# Reading an antibody interface with a centipede phospholipase A2

The target is phospholipase A2 SSD1043 from Scolopendra dehaani: SLANFFFMTLTAAKRSPQEYDGYGNYCGWGGEGTPVDSIDRCCQVHDNCYGTVNENECGHYIRNVKLIDYDWHMEGTEIVCDPKDDACGRALCKCDKDIIDCFNENDKDYNPEYNKVIG

The starting binder is an antibody Fv: VH: QVQLVQSGAEVKKPGASVKVSCKASGYTSTINFINWMRQAPGQGLEWMGWIYLDSGFTTYADKFQGRVTFTLDTSISTAYMELSRLRSDDTAVYYCARMSPILPLGLPWVDIWGQGTLVTVSS VL: DVVMTQSPLSLPVTLGQPASISCRSSQSLLSSGGTDRLHWYLQKPGQSPQLLIYLGSKRYSGVPDRFSGSGSGTDFTLKISRVEAEDVGVYYCMQSRPSSFTFGQGTKLEIK

Computed backbone of the complex, before any changes:
Amino acid sequence: SLANFFFMTLTAAKRSPQEYDGYGNYCGWGGEGTPVDSIDRCCQVHDNCYGTVNENECGHYIRNVKLIDYDWHMEGTEIVCDPKDDACGRALCKCDKDIIDCFNENDKDYNPEYNKVIG
Amino acid sequence: QVQLVQSGAEVKKPGASVKVSCKASGYTSTINFINWMRQAPGQGLEWMGWIYLDSGFTTYADKFQGRVTFTLDTSISTAYMELSRLRSDDTAVYYCARMSPILPLGLPWVDIWGQGTLVTVSS
Amino acid sequence: DVVMTQSPLSLPVTLGQPASISCRSSQSLLSSGGTDRLHWYLQKPGQSPQLLIYLGSKRYSGVPDRFSGSGSGTDFTLKISRVEAEDVGVYYCMQSRPSSFTFGQGTKLEIK
Repeated sequence: SLANFFFMTLTAAKRSPQEYDGYGNYCGWGGEGTPVDSIDRCCQVHDNCYGTVNENECGHYIRNVKLIDYDWHMEGTEIVCDPKDDACGRALCKCDKDIIDCFNENDKDYNPEYNKVIG
Repeated sequence: QVQLVQSGAEVKKPGASVKVSCKASGYTSTINFINWMRQAPGQGLEWMGWIYLDSGFTTYADKFQGRVTFTLDTSISTAYMELSRLRSDDTAVYYCARMSPILPLGLPWVDIWGQGTLVTVSS
Repeated sequence: DVVMTQSPLSLPVTLGQPASISCRSSQSLLSSGGTDRLHWYLQKPGQSPQLLIYLGSKRYSGVPDRFSGSGSGTDFTLKISRVEAEDVGVYYCMQSRPSSFTFGQGTKLEIK
């Protein structure tokens, strides 16, 4: 769920959730155009990941995938998705893990001027 | 020492809206999330959602989606819950509560509760 | 949604005797990290709920050691080793998945 993603970001990302929300063209609500940098590309991939998972692993749910909870925990600095979740939960967790890993790997490229909320 | 103090009781007619305030005092640096619950007379507790105080990010329970809005005024350490299109079965005591830190496992619970606000919806 | 079922719903107890309250969830509350998402609250007459036990078995600050929580997964128990007059009220279990908290129906503990 978005609640899962929010808590995962608070726990494992180098920056706070507010620093990513509203960033570039893809981080936050909606998305179109060319990603402005590597951080924004992380968000584009994540948006596409949710789209793919919604049609495949979560395609049997009538609920919005953003409302489907999954389980996860930390092992050291690594985000670990619960292998006992169903396929939908595991896939959503992986989407969220991958964007946070992407954010952390590309943190040097973060530019506060691309965040429309913080500025 | 942390306290949550809620606004006073309200009487509303069906179709109206109500806005309940929840003011934090004391050691407020330990308050990152506010949850909202309600309890109809003689009944159990029902969760309505939570708000993250640093950004205003919200989660609403499915039952209240589209009728409830959580807001905040950080300058006065106050969270608000607004419930619209009130019905008689919205009569309840409404509570705010602090969410304990849930990191690193995403395991939330609530620990400090406000005193409650009775909202009566009568025709 | 996760359904929480408490039993009994009414619990008359003689002062100084033990009490036991059961809570069952429709889905496992055991997290992948090995910790249960189950918490216990007491609502004394005319008061707001107060936290007793969190994460299945951890006592909250200031809670007497006569209160204990046990169980895992789908079955949980709150025990009071010796009931005192101040323990009167309604006991609730709560599960805390991040996007959907649910409470049990409550167990009313009374002194008989």

Binder residues are marked HC (heavy chain) or LC (light chain) and numbered sequentially along each chain; unmarked residues are the target's.

The site has two parts. A helix presents hydrophobic Phe6, Phe7 and Leu10, mainly to the heavy chain, while a more polar stretch bearing Asp69, Asp71 and His73 faces the light chain.

All structures and changes in binding here are computed, not measured. Each design is compared with the baseline, the best design so far.

## HC Ile102→Val + HC Leu105→Arg + LC Pro98→Val

Would these replacements make the complex more or less stable?

Result: Far less stable, by prediction.

In the baseline, HC Ile102 (CDR-H3) and LC Pro98 (CDR-L3) both rest against Phe7, while HC Leu105 makes no lasting contact. The variant cannot be placed reliably, so disturbed packing around Phe7 is only a possible cause.

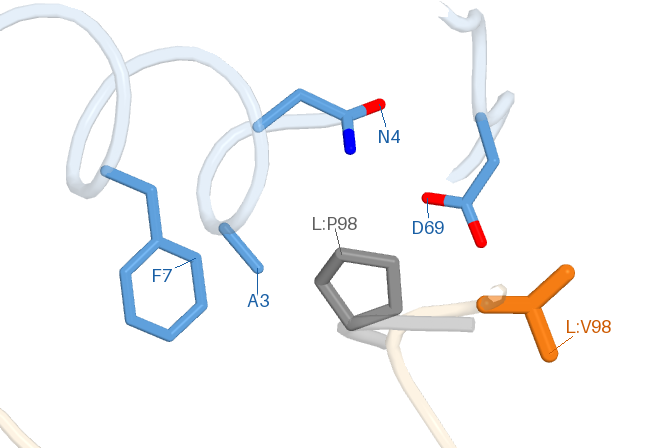
LC Pro98→Val near Ala3, Phe7 and Asp69, with the old side chain gray, the new one orange and target residues blue. Dashes in these pictures mark polar contacts in a single prediction; some don't hold up in repeat predictions, and the text doesn't count them.

## HC Tyr52→Ser + HC Ser55→Arg + LC Arg97→His

Would this design bind better or worse than the baseline?

Result: Worse, as modelled.

In CDR-H2, HC Tyr52 covers Phe6 and Leu10, contacts that the small serine loses. HC Arg55 leaves Gln18 to graze Ala13 and Lys14, LC His97 brushes Ala3 instead of Asp69, and the binder shifts. Losing the ring plausibly contributes.

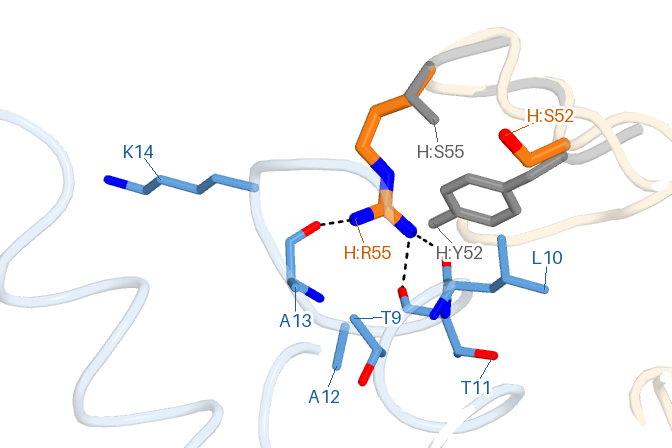
HC Tyr52→Ser + HC Ser55→Arg near Leu10, Ala13 and Lys14, with the old binder laid onto the new pose.

## HC Pro104→Asp + HC Leu105→Gln + LC Ser99→Val

Does this design bind more tightly than the baseline?

Result: Yes, tighter binding is predicted, and all three replacements carry forward.

LC Val99 trades serine's hydrogen bonds to Asp69 for packing, and LC Arg97 gains a salt bridge to that aspartate. In CDR-H3, HC Asp104 loses proline's faint touch on Thr11, while HC Gln105 just reaches Thr11 and Trp72 through Met74. These gains may outweigh lost CDR-H2 contacts with Leu2 and Ala3.

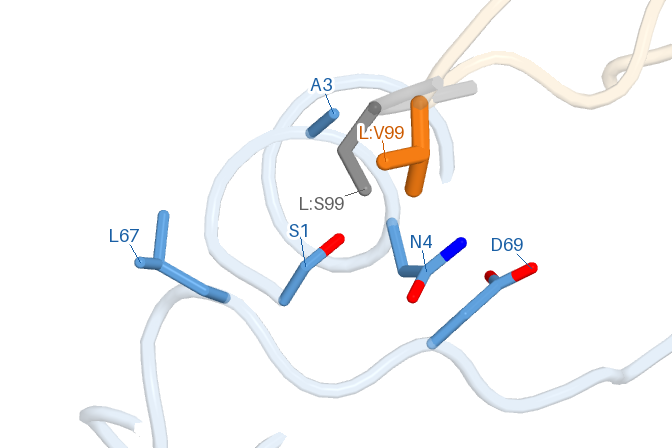
LC Ser99→Val near Ser1, Leu67 and Asp69.

## HC Gln105→Val + LC Leu30→Gln + LC Val99→Asn

With these replacements, would the complex be more or less stable?

Result: Less stable, in the model.

LC Asn99 leaves Asp69 to contact Ser1 and hydrogen-bond to the Leu67 backbone. HC Val105 no longer reaches Thr11, and LC position 30 skims Asp71 either way. An added hydrogen bond evidently need not improve a design.

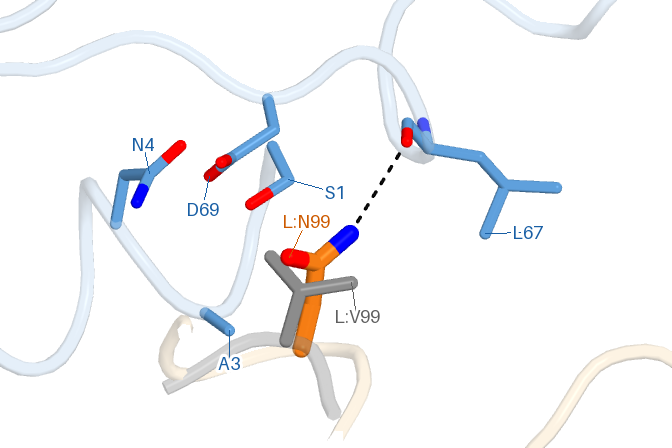
LC Val99→Asn near Ser1, Leu67 and Asp69.

## HC Asp54→Ile + LC Ser32→Gly + LC Arg97→Gln

Would this variant bind better or worse?

Result: Far worse, by prediction.

In the baseline, LC Ser32 (CDR-L1) hydrogen-bonds to Asp71, Trp72 and His73, LC Arg97 pairs with Asp69, and HC Asp54 only grazes Gln18. Glycine removes a hydroxyl and glutamine a charge, probably undermining two polar anchors, though no trustworthy pose emerges to check this.

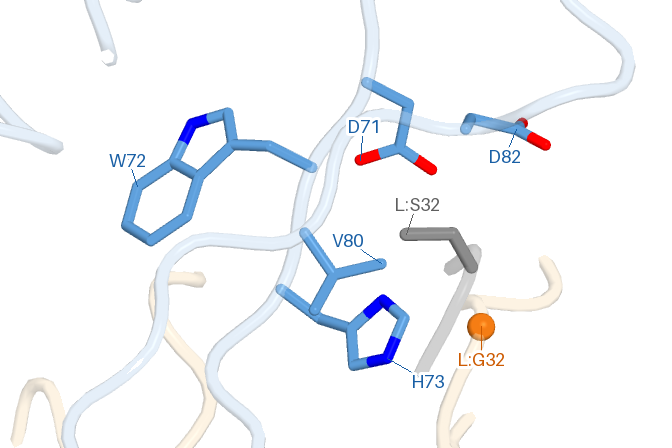
LC Ser32→Gly near Asp71, Trp72 and His73, with the variant laid onto the earlier pose.

## HC Ile102→Arg + LC Gly33→Pro + LC Arg97→Ser

Does this design hold the target more tightly?

Result: No; predicted binding is weaker.

LC Ser97 loses the Asp69 salt bridge and merely brushes Asp71. LC Pro33 loses a light touch on His73, and neighboring LC Ser32 loses its hydrogen bonds, perhaps because proline constrains the loop. HC position 102 has no steady contact in either model. New contacts with Ala3 and His73 apparently fail to compensate.

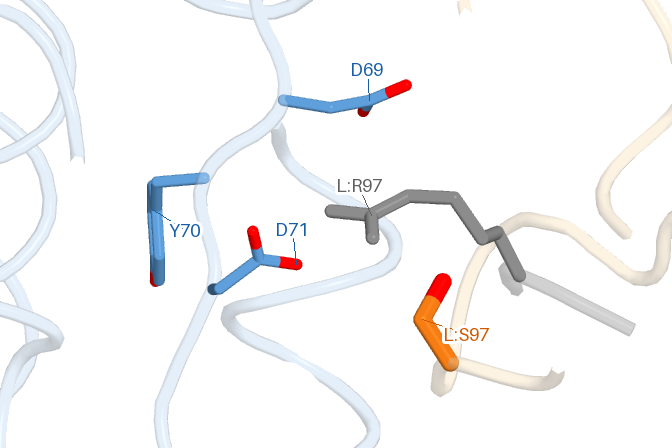
LC Arg97→Ser near Asp69, Tyr70 and Asp71.

## LC Pro98→Val

If this replacement went in alone, would the complex be more or less stable?

Result: Much less stable, as computed.

Proline lies against Phe7, whereas valine only skims Asp69. The binder shifts, gaining contacts with Leu2, Ala3 and Gln18 but losing aromatic packing on Phe7 and Leu10. Both side chains are nonpolar, so proline's ring shape and backbone restraint probably matter.

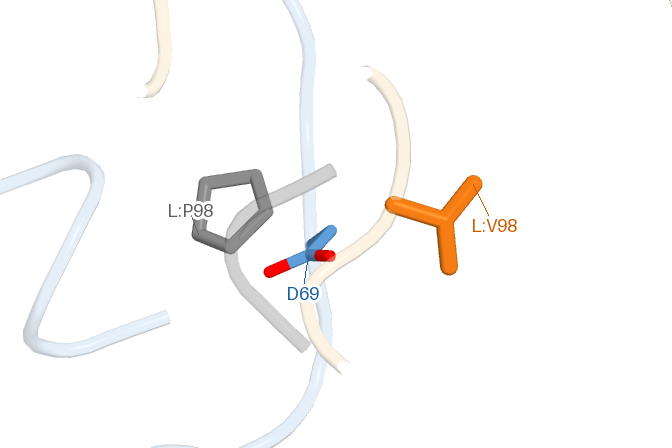
LC Pro98→Val near Asp69, with the old binder laid onto the new pose.

## LC Ser32→Thr

Would the threonine variant bind better or worse?

Result: It is predicted to bind worse.

Threonine keeps a hydrogen bond and packing with His73 but loses serine's bonds to Asp71 and the Trp72 backbone, along with its Asp82 contact. The hydroxyl survives, so the extra methyl group seems to spoil a close fit.

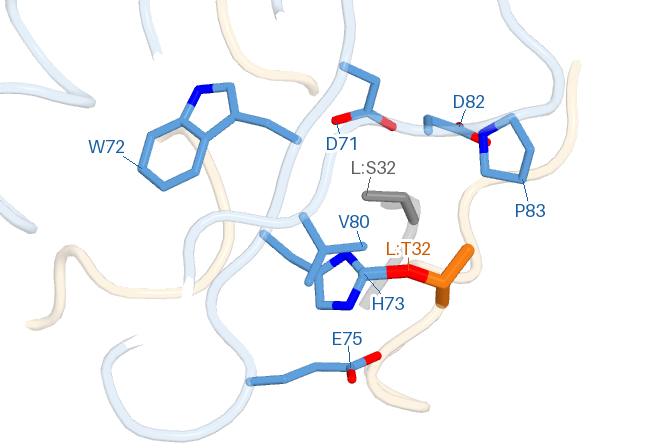
LC Ser32→Thr near Asp71, Trp72, His73 and Asp82.

## HC Asp54→Gly

Does the glycine variant bind more tightly?

Result: Yes, by prediction, and it becomes the baseline.

Both residues scarcely reach Gln18, so the benefit looks indirect. HC Tyr52 gains packing on Pro17 and a hydrogen bond to Gln18, and HC Trp50 regains Ala3. Glycine's flexibility may let CDR-H2 settle closer.

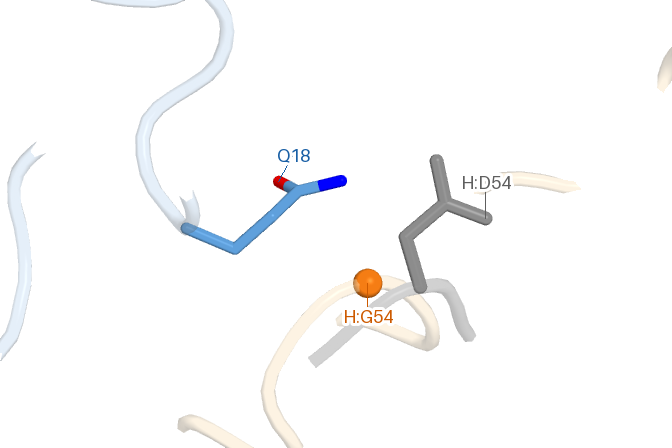
HC Asp54→Gly near Gln18.

## HC Asp104→Asn + HC Gln105→Leu + LC Val99→Ser

Would these replacements leave the complex more or less stable?

Result: Less stable, as modelled.

In this baseline, HC Gln105 lies against Met74 and hydrogen-bonds to its backbone. Leucine's side chain cannot make that bond and only grazes Trp72. HC Asn104 loses faint contacts, LC Ser99 swaps packing on Asp69 for a hydrogen bond, and HC Tyr52 releases Pro17 and Gln18. The effects cannot be separated.

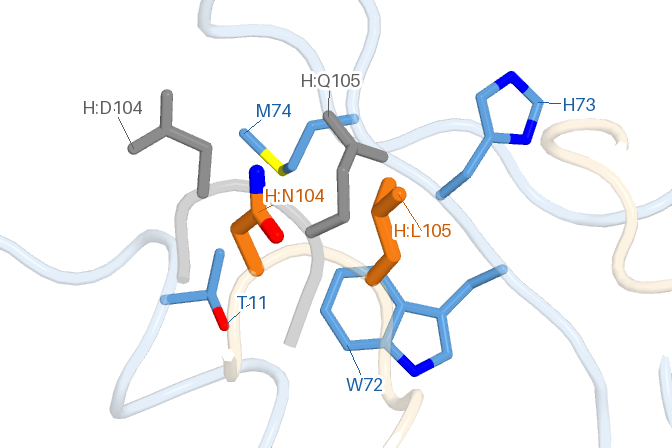
HC Asp104→Asn + HC Gln105→Leu near Thr11, Trp72 and Met74.

## LC Ser32→Arg

Would the arginine variant bind better or worse?

Result: Far worse, according to the prediction.

Arginine stretches over His73, Asp82 and Pro83 but keeps none of serine's hydrogen bonds and forms no salt bridge. The binder moves, and HC Tyr52 loses Pro17 and Gln18. As with threonine, added bulk seems to prevent a close approach.

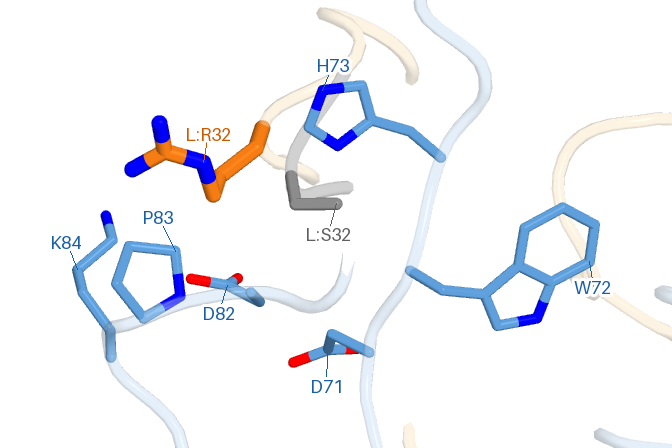
LC Ser32→Arg near His73, Asp82 and Pro83.

## HC Trp50→Tyr + HC Gly54→Asp + LC Arg37→Leu

Does this design bind more tightly than the baseline?

Result: Yes, computed binding is tighter, and all three replacements carry forward.

HC Tyr50 keeps the Phe7 contact while HC Phe57 takes over Ala3. LC Leu37 gives up the Asp71 salt bridge, but LC Arg97 picks it up, and LC Ser32 adds a bond to the His73 backbone. HC Asp54 returns, still grazing Gln18, and HC Tyr52 loses Pro17 and Gln18. Since glycine alone was favored earlier, the other two replacements probably supply the gain.

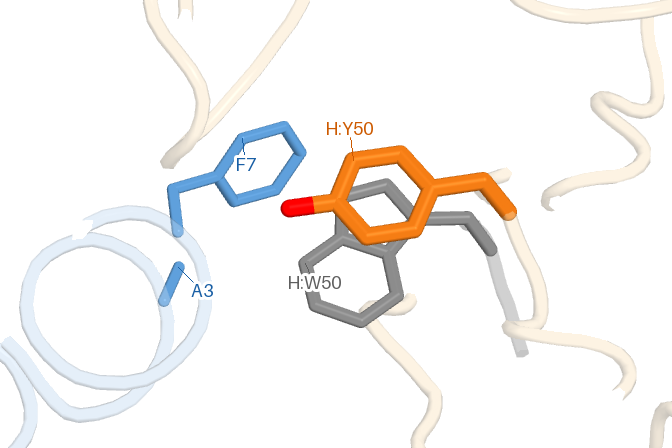
HC Trp50→Tyr near Ala3 and Phe7.

## HC Tyr50→Trp + HC Gln105→Leu + LC Val99→Thr

With these replacements, would the complex be more or less stable?

Result: Far less stable, by prediction.

HC Leu105 loses the hold on Met74. HC Trp50 reaches Ala3 as HC Phe57 leaves it. LC Thr99 adds hydrogen bonds to Ser1 and Asp69, yet LC Arg97 loses its Asp71 salt bridge. The lost polar contacts may be worth more than the new ones.

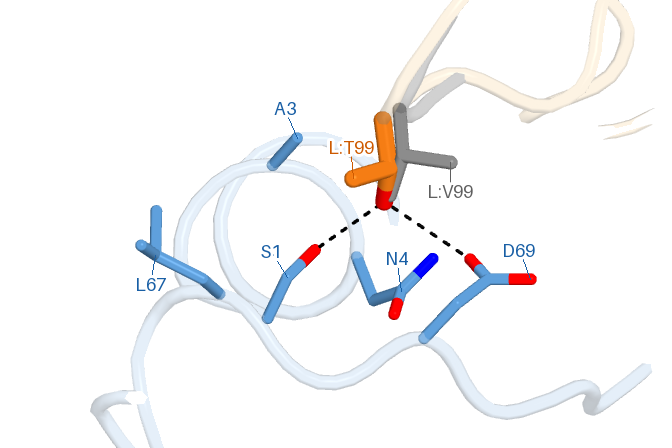
LC Val99→Thr near Ser1 and Asp69.

## HC Tyr52→Asn + HC Phe57→Leu + HC Asp104→Gln

Would this design bind better or worse than the baseline?

Result: Much worse, as computed.

HC Tyr52 and HC Phe57 together cover Leu2, Ala3, Phe6 and Leu10, while HC Asp104 only skims Thr11 and Met74. The variant has no dependable pose, but removing both rings likely leaves the hydrophobic helix poorly covered.

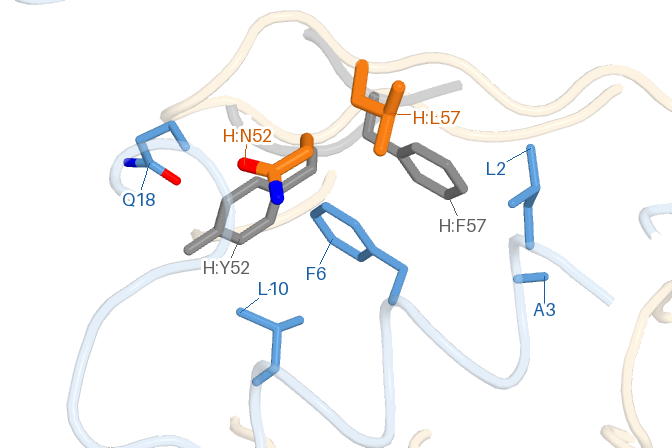
HC Tyr52→Asn + HC Phe57→Leu near Leu2, Phe6 and Leu10, with the variant laid onto the earlier pose.

## LC Leu30→Tyr + LC Arg97→Asn + LC Val99→Ala

Does this variant bind more tightly?

Result: No; predicted binding is far weaker.

In the baseline, LC Arg97 bridges Asp69 and Asp71 and hydrogen-bonds to the Tyr70 backbone, LC Val99 rests on Asp69, and LC Leu30 brushes Asp71. Short, neutral asparagine is unlikely to replace that network, and alanine offers less surface, though the new contacts cannot be modelled confidently.

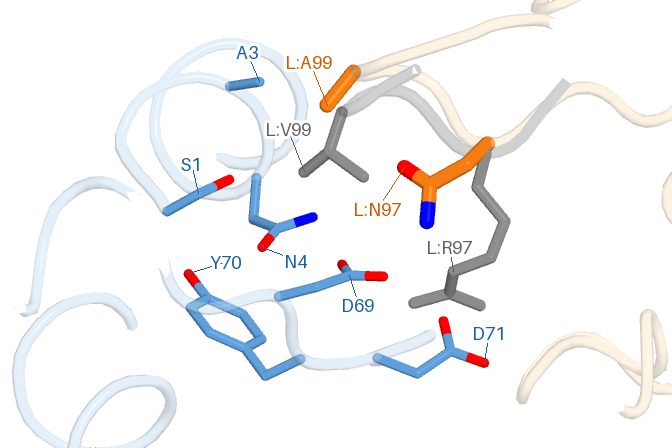
LC Arg97→Asn + LC Val99→Ala near Asp69, Tyr70 and Asp71, with the variant laid onto the earlier pose.

## What this target wants from a binder

The best design overall is: VH: QVQLVQSGAEVKKPGASVKVSCKASGYTSTINFINWMRQAPGQGLEWMGYIYLDSGFTTYADKFQGRVTFTLDTSISTAYMELSRLRSDDTAVYYCARMSPILDQGLPWVDIWGQGTLVTVSS VL: DVVMTQSPLSLPVTLGQPASISCRSSQSLLSSGGTDLLHWYLQKPGQSPQLLIYLGSKRYSGVPDRFSGSGSGTDFTLKISRVEAEDVGVYYCMQSRPVSFTFGQGTKLEIK

It differs from the start by HC Trp50→Tyr + HC Pro104→Asp + HC Leu105→Gln + LC Arg37→Leu + LC Ser99→Val. It is predicted to bind far better, with a confidently modelled interface.

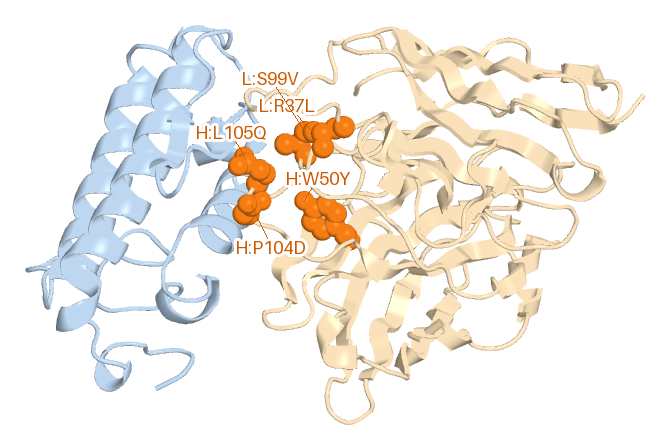
The final complex, with the target pale blue, the binder pale orange and side chains that differ from the start as orange spheres.

On the helix, the predictions favor broad hydrophobic cover. HC Phe33, HC Tyr50, HC Tyr52 and HC Phe57 supply aromatic rings, while HC Met99, HC Ile102, HC Pro108 and LC Pro98 gather around Phe7. Even valine is a poor substitute for LC Pro98.

On the polar stretch, they favor a small hydrogen-bonding serine at LC 32 and a long, positive arginine at LC 97 spanning Asp69 and Asp71. They also favor glutamine at HC 105, whose amide can reach the Met74 backbone, and nonpolar valine at LC 99.

They disfavor enlarging LC Ser32, neutralizing LC Arg97, stripping the CDR-H2 rings, or making HC 105 hydrophobic and LC 99 polar. The evidence is most direct for LC Ser32 and LC Pro98, each replaced alone; the other preferences are inferred from contacts and grouped replacements.